Designing a minibinder for a carboxymuconolactone decarboxylase-like protein

A lone tryptophan sits at one end of this binding site, near methionines and a tyrosine. Elsewhere the site offers an arginine-rich patch and the chain's C-terminal tail. The target is a bacterial carboxymuconolactone decarboxylase-like domain-containing protein, and the binder has 68 residues. All structures and binding outcomes here are computed predictions, not measurements.

Target sequence: MRMNYQAAAPDVMTAMIGLETYLARQSRREDGVDKPLMELVKIRVSQINGCAYCLDMHTKDARALGETEQRIYALSAWRETPFFTDRERAALTWAEANTLLPQGVSQQLFEEVREYFSEAQLANLTLAIATINAWNRFGVSFAPVPGSYQPG

Starting binder: LKKFKFSEEILKNSKGDRQGLARNFLEDVIDYVEEEFEENGLDVDDDAAVDAETVSVLFDYIDEIKSQ

This is the structural model for those sequences.
Amino acid sequence: MRMNYQAAAPDVMTAMIGLETYLARQSRREDGVDKPLMELVKIRVSQINGCAYCLDMHTKDARALGETEQRIYALSAWRETPFFTDRERAALTWAEANTLLPQGVSQQLFEEVREYFSEAQLANLTLAIATINAWNRFGVSFAPVPGSYQPG
Amino acid sequence: LKKFKFSEEILKNSKGDRQGLARNFLEDVIDYVEEEFEENGLDVDDDAAVDAETVSVLFDYIDEIKSQ
Repeated sequence: MRMNYQAAAPDVMTAMIGLETYLARQSRREDGVDKPLMELVKIRVSQINGCAYCLDMHTKDARALGETEQRIYALSAWRETPFFTDRERAALTWAEANTLLPQGVSQQLFEEVREYFSEAQLANLTLAIATINAWNRFGVSFAPVPGSYQPG
Repeated sequence: LKKFKFSEEILKNSKGDRQGLARNFLEDVIDYVEEEFEENGLDVDDDAAVDAETVSVLFDYIDEIKSQ
């Protein structure tokens, strides 16, 4: 661990968990973005950003929700697999574009993703993507040691 | 009620930091706060109020656990 940021600035956790609380409550609604999809997206974003702490946490959380090992193993190459639904592929493309942001988000991509997500769902999915990107900064910058987290 | 249920079993095996503990307890704290709002005639659809109370209760609970 390079720095214990949770001890240095505890209110960072309050701010970040506020976002997670909103996302958790919207996922409970029938028209919300569900937790399994959000975990899949969080794993993919964490692969792109190279966050070991987040990969350990979110692969464990995905498994606890019923995600298979094979889908996780293949996720970094998801385009080349038949393992993901069209809706999941839309979420993954959106997550990659919003993570590799200097490459841009095209109108065509927006229109394709809107076929699978309502305006509210897409806004919430985008918040989930932004939130995991923020967590990834803490995980990469301050290098907390992965492995001790166990989903309860 | 739910605090008691989680503190003994999860604490003994929890090795996570505040992020990991918050992640493990979040859903149960949401349930607790929504029940409390309903019981007191408060609006469970007031997301700002429910979310703020949830975060507050969650970190009070985590801080109590870490002080043990």

The binder's second helix runs from target Q6 and W135 to target R25 and R28, while its third helix lies along the target helix bearing M13, I17 and T21. Each trial makes substitutions in the baseline, meaning the best binder so far, and is compared with it.

1. Q: If N24M and I30E were made, would you predict a stronger or weaker binder? A: Much weaker. In the baseline's second helix, N24 hydrogen-bonds to the backbone of target Q150 and G152, and I30 rests against target R25 and R28. The variant cannot be placed reliably. Losing the amide's bonds or the isoleucine's nonpolar surface could be responsible.

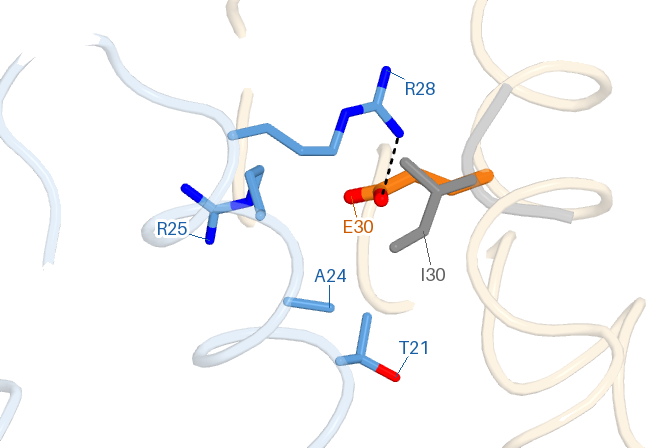
Binder I30E near target T21, A24, R25 and R28, with the old side chain gray, the new one orange and target residues blue. Throughout, dashed lines are the polar contacts of just the one model drawn; only those that persist from model to model count as bonds in the text.

2. Q: Up, down, or flat: predicted binding after E27D? A: Flat, so the baseline stays. Either acid at this second-helix position forms salt bridges with target R28 and K35 and a backbone hydrogen bond to R28. These long, flexible partners apparently accommodate a shorter side chain of the same charge.

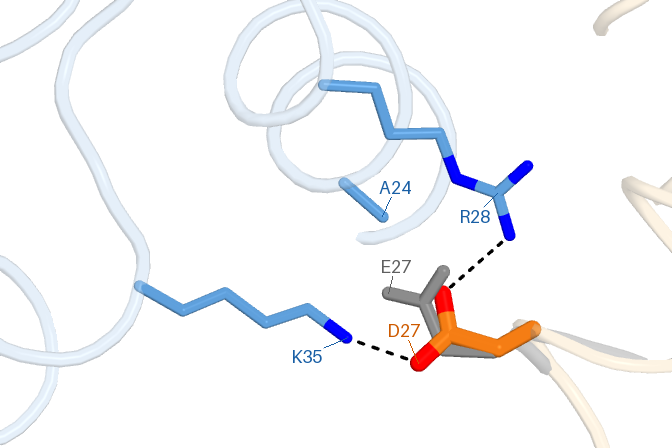
Binder E27D beside target A24, R28 and K35.

3. Q: Would you expect L26H, V50Q and V55R to loosen this binder's modelled hold on the target? A: Yes, it loosens greatly. Binder L26 lies against target E20 and T21. On the third helix, V50 meets target R25, and V55 only grazes the target around I17. No dependable arrangement emerges for the variant, perhaps because polar groups are costly to bury where these hydrophobic residues sit.

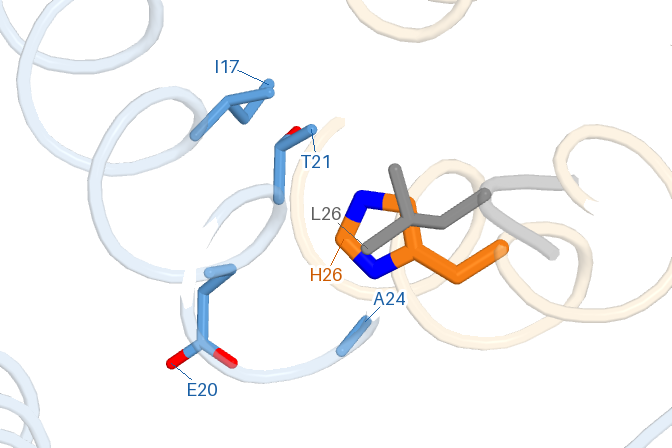
Binder L26H among target I17, E20, T21 and A24.

4. Q: If Q19F, N24T and V55L were made, would you predict a stronger or weaker binder? A: Far weaker. Binder Q19, early in the second helix, nestles among target M13, M57 and W135, while binder N24 holds the target's tail. Phenylalanine may crowd the pocket, or threonine may miss the tail, but the variant's placement is too uncertain to separate these effects from that of V55L.

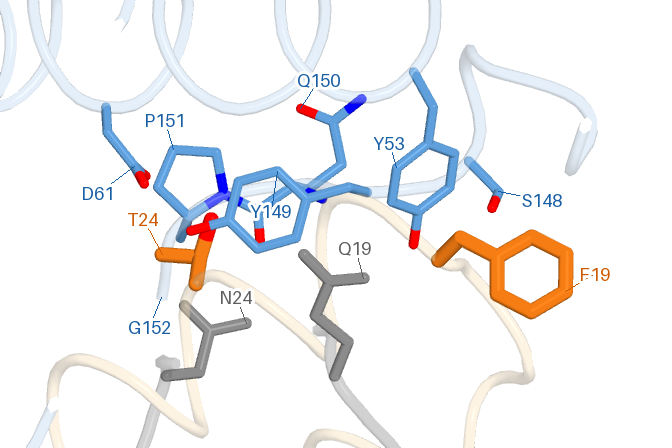
Binder Q19F and N24T, overlaid on the earlier pose, with target Y53, D61 and S148 through G152.

5. Q: Up, down, or flat: predicted binding after R23E, L26Q and E27Q? A: Sharply down. Binder R23 forms salt bridges with target E20, E39 and D61, so glutamate there would face like charges. The other second-helix substitutions make position 26 polar and remove the charge that pairs with target R28 and K35. Any of these could explain why no convincing complex forms.

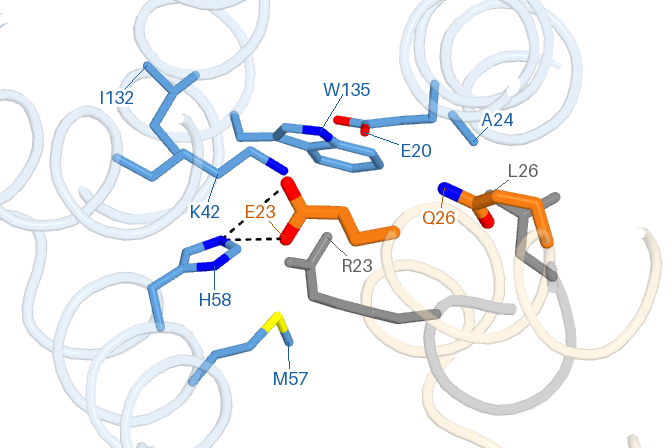
Binder R23E and L26Q with target E20, A24, K42, M57, H58 and W135.

6. Q: Would you expect R18A, Q19F and E34R to loosen the modelled hold? A: Yes, severely. Binder R18 and Q19 make backbone hydrogen bonds to target Q6, and farther along the helix E34 pairs with target R25 and R28. The variant has no trustworthy contacts to inspect. Repulsion between arginines is a plausible cause, although Q19F is again a suspect.

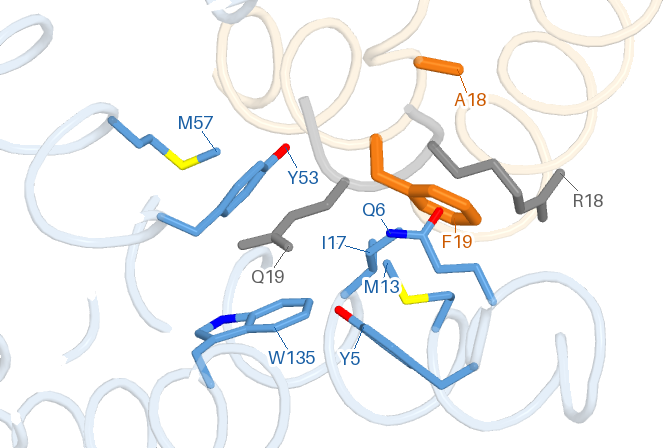
Binder Q19F and R18A near target Q6, M13, Y53, M57 and W135.

7. Q: If D17Y, D31F and V55T were made, would you predict a stronger or weaker binder? A: Much weaker. Binder loop residue D17 hydrogen-bonds to target Q6 and Y53, binder D31 pairs with target R28, and binder V55 skims the surface. The variant's position is unresolved. Large aromatic rings probably substitute poorly for small acids at these polar sites.

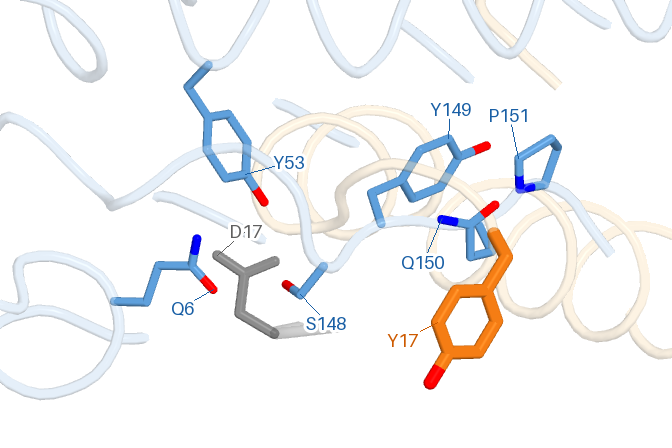
Binder D17Y, overlaid on the earlier pose, near target Q6, Y53 and S148 through P151.

8. Q: Up, down, or flat: predicted binding after Q19H and R23M? A: Up, and both enter the baseline. Binder H19 keeps glutamine's contacts and adds packing against target Y53. Binder M23 lies against target E20 and M57, giving up arginine's salt bridges but also its closeness to the positive target K42. A better-filled pocket or less buried charge could account for the gain.

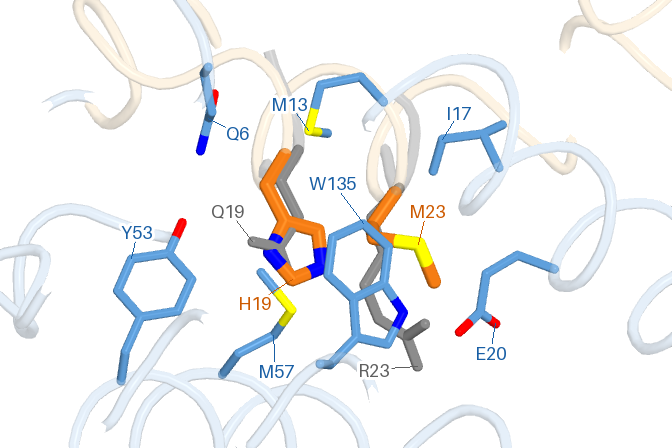
Binder Q19H and R23M with target Q6, M13, E20, Y53, M57 and W135.

9. Q: Would you expect D51T and F59Y to loosen the modelled hold? A: Yes, it loosens. On the third helix, T51 touches target G18 and T21 but lacks aspartate's salt bridge to target R25. Binder Y59 keeps phenylalanine's contact with target M13 and I17 but loses T14. These losses seem to outweigh new packing between binder I30 and target T21.

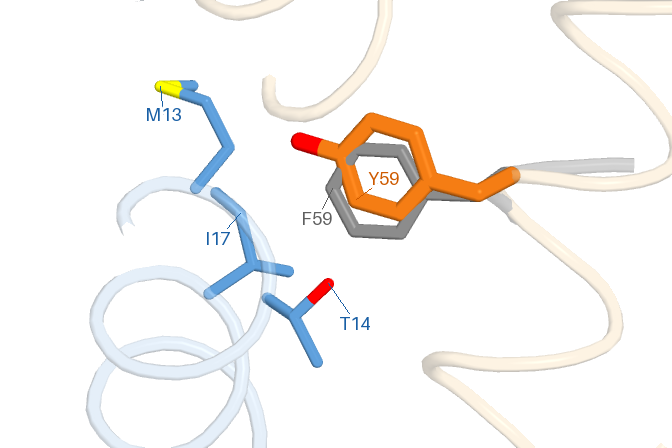
Binder F59Y beside target M13, T14 and I17.

10. Q: If H19L and V50G were made, would you predict a stronger or weaker binder? A: Far weaker. Binder L19 contacts the same residues as histidine. Binder G50, however, loses valine's packing against target R25, and binder D47 loses its salt bridge to that arginine. Glycine may also destabilize the third helix, though a cost from leucine cannot be excluded.

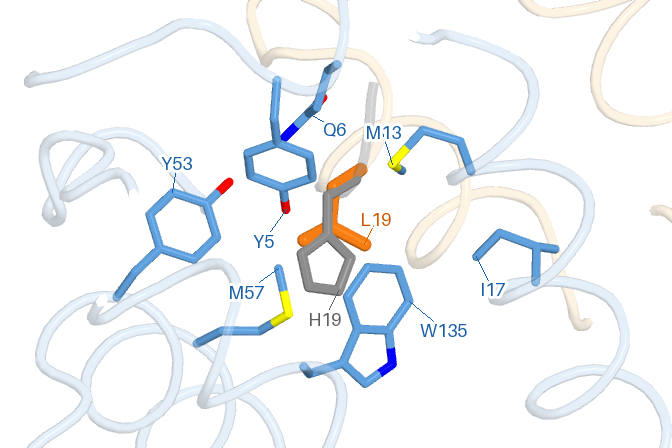
Binder H19L among target Q6, M13, Y53, M57 and W135.

11. Q: Up, down, or flat: predicted binding after F25M? A: Up, and M25 joins the baseline. Neither side chain at this second-helix position makes lasting contact with the target, so the contacts do not explain the gain. Flexible methionine might help the binder's own helices settle together.

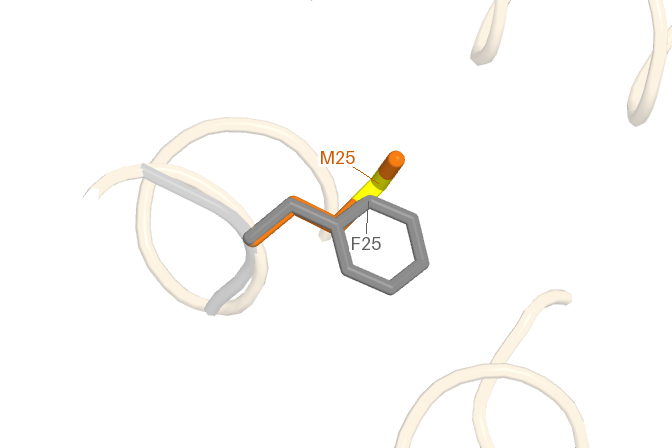
Binder F25M, with no target residue near enough to draw.

12. Q: Would you expect A22L to loosen the modelled hold? A: Yes, greatly. Binder A22, in the second helix, sits against target I17. Leucine also reaches target M13, and neighbouring residues pick up contacts, but binder D17 loses both its hydrogen bond and its packing with target Q6. The extra bulk probably shifts a closely fitted helix, so added contacts need not mean a better fit.

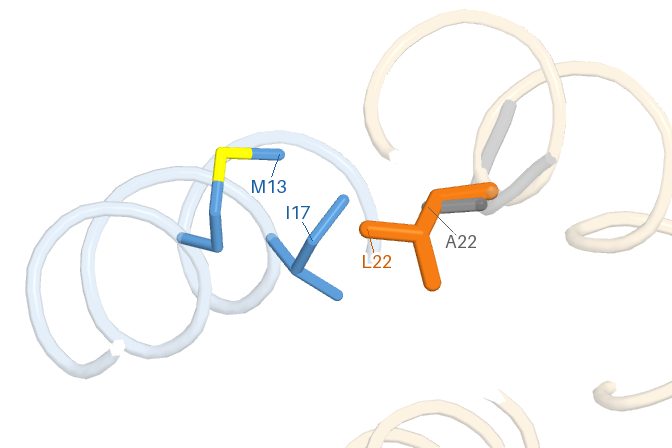
Binder A22L beside target M13 and I17.

13. Q: If H19I and D31K were made, would you predict a stronger or weaker binder? A: Much weaker. Binder I19 loses histidine's contact with target M57, and binder positions 17 to 19 no longer hydrogen-bond to target Q6. Binder K31 merely brushes target R28, where aspartate forms a salt bridge. Both the branched shape at 19 and the reversed charge at 31 may contribute.

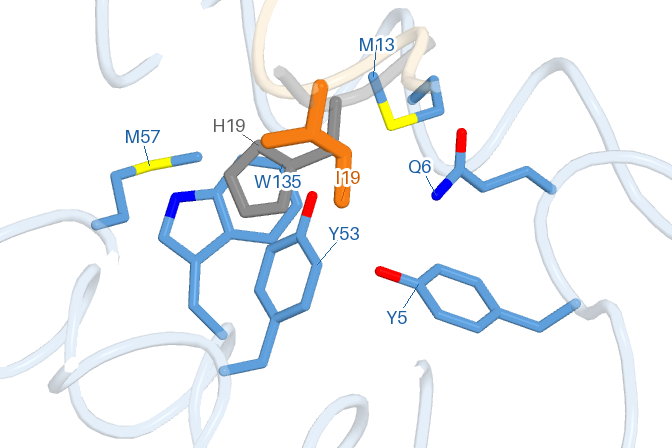
Binder H19I among target Q6, M13, Y53, M57 and W135.

14. Q: Up, down, or flat: predicted binding after S14E, N24Y and D51N? A: Up, and all three carry forward. On the first helix, E14 hydrogen-bonds to target S148, whereas serine has no steady partner. Binder Y24 trades asparagine's hydrogen bonds for packing along target P151 and G152. Binder N51 stays against target T21 and replaces the salt bridge to target R25 with a hydrogen bond. Binder I10 and M23 also gain contact with target Q150 and Y149, respectively. Broader coverage of the tail may explain the gain, but no substitution is tested alone.

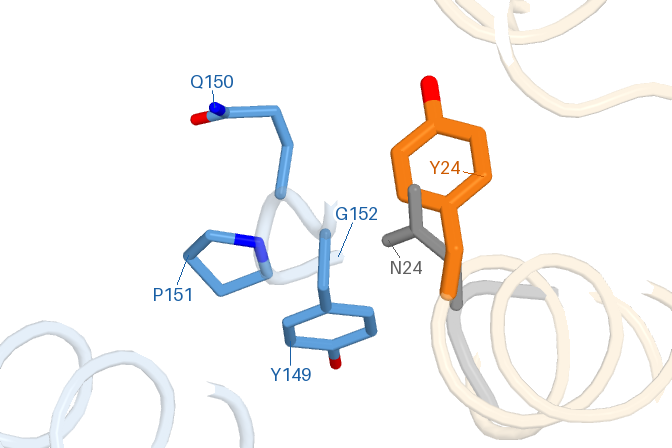
Binder N24Y beside target Y149, Q150, P151 and G152.

15. Q: Would you expect E14M, Y24T and V50S to loosen the modelled hold? A: Yes, by a wide margin. Binder M14 and T24 both let go of the target's tail. Binder S50 still touches target R25, but binder V55 loses the packing it has in the baseline against target T14 and I17. Releasing the tail is a likely cost, possibly compounded by a shifted third helix.

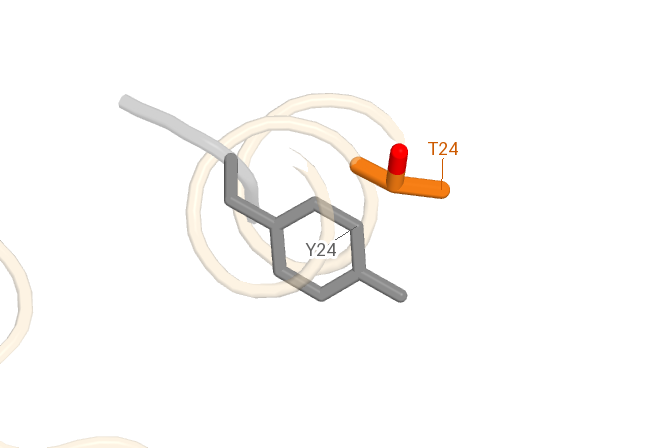
Binder Y24T, with the old binder overlaid on the new pose and no target residue near enough to draw.

16. Q: If D17S, Y24S and D47Q were made, would you predict a stronger or weaker binder? A: Weaker. Binder S17 keeps the hydrogen bond to target Y53 but not Q6. Binder S24 bonds to the backbone of target Q150 instead of covering P151 and G152. On the third helix, Q47 offers a hydrogen bond to target R25 in place of salt bridges to R25 and R29. The new hydrogen bonds apparently cannot offset these losses.

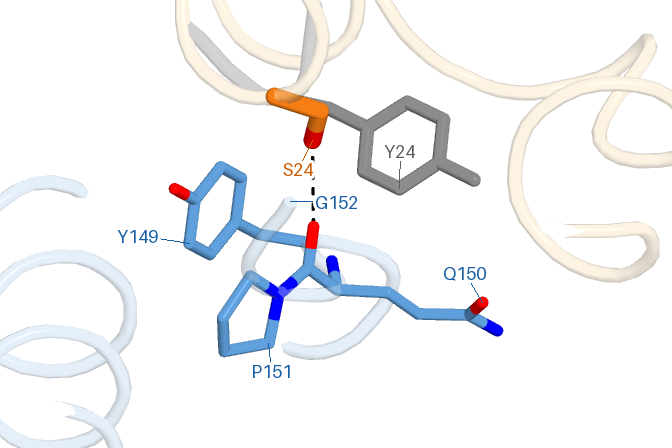
Binder Y24S beside target Y149, Q150, P151 and G152.

17. Q: Up, down, or flat: predicted binding after N13R, R18M and G20A? A: Flat, so the baseline stays. On the first helix, R13 reaches target S148, which asparagine does not. Binder M18 keeps the backbone bond to target Q6 and adds packing against Q6 and P10. Binder A20 loses glycine's backbone bond to target Y53, and binder V55 slips off target T14 and I17. Gains and losses seem to cancel.

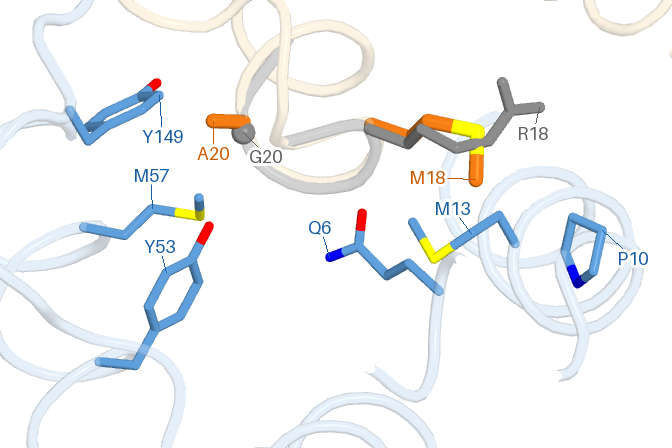
Binder R18M and G20A with target Q6, P10, M13, Y53, M57 and Y149.

The best design comes from trial 14 and carries S14E, Q19H, R23M, N24Y, F25M and D51N. It is predicted to be a far better binder than the starting design, with a confidently modelled interface.

Final binder: LKKFKFSEEILKNEKGDRHGLAMYMLEDVIDYVEEEFEENGLDVDDDAAVNAETVSVLFDYIDEIKSQ

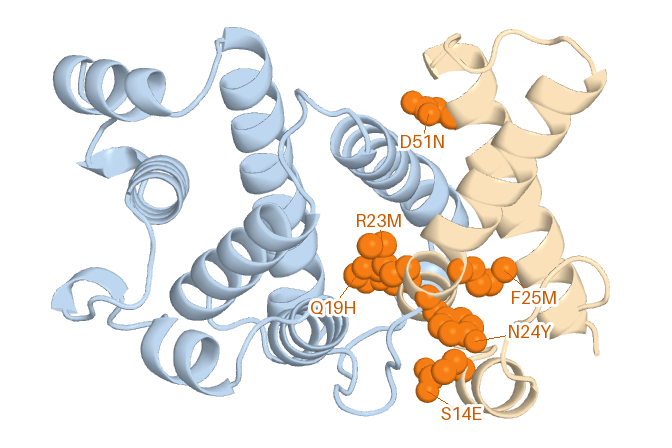
The final complex, with the target pale blue, the binder pale orange and side chains that differ from the start as orange spheres.

What does this target want from a binder? Near target W135, the predictions favor a close fit by the second helix: histidine at binder position 19, small alanine at 22 against target I17, and methionine at 23 against target M57. Binder positions 17 to 19 should keep their hydrogen bonds to target Q6. Methionine is also preferred to phenylalanine at binder position 25, despite making no steady contact.

Around target R25, R28, R29 and K35, the predictions favor acids at binder positions 27, 31, 34 and 47, with either aspartate or glutamate serving at 27. Binder position 51 appears to suit a polar group that reaches target R25. Hydrophobic residues at binder positions 26, 30, 50, 55 and 59 line the target's helical surface, while binder E14 and Y24 give the tail a hydrogen-bond partner and a broad ring.

The predictions argue against bulk at binder position 22. Less certainly, because those substitutions come in groups, they also argue against positive charges facing the target's arginines, polar replacements along the hydrophobic face, phenylalanine, leucine or isoleucine at 19, and serine or threonine at 24.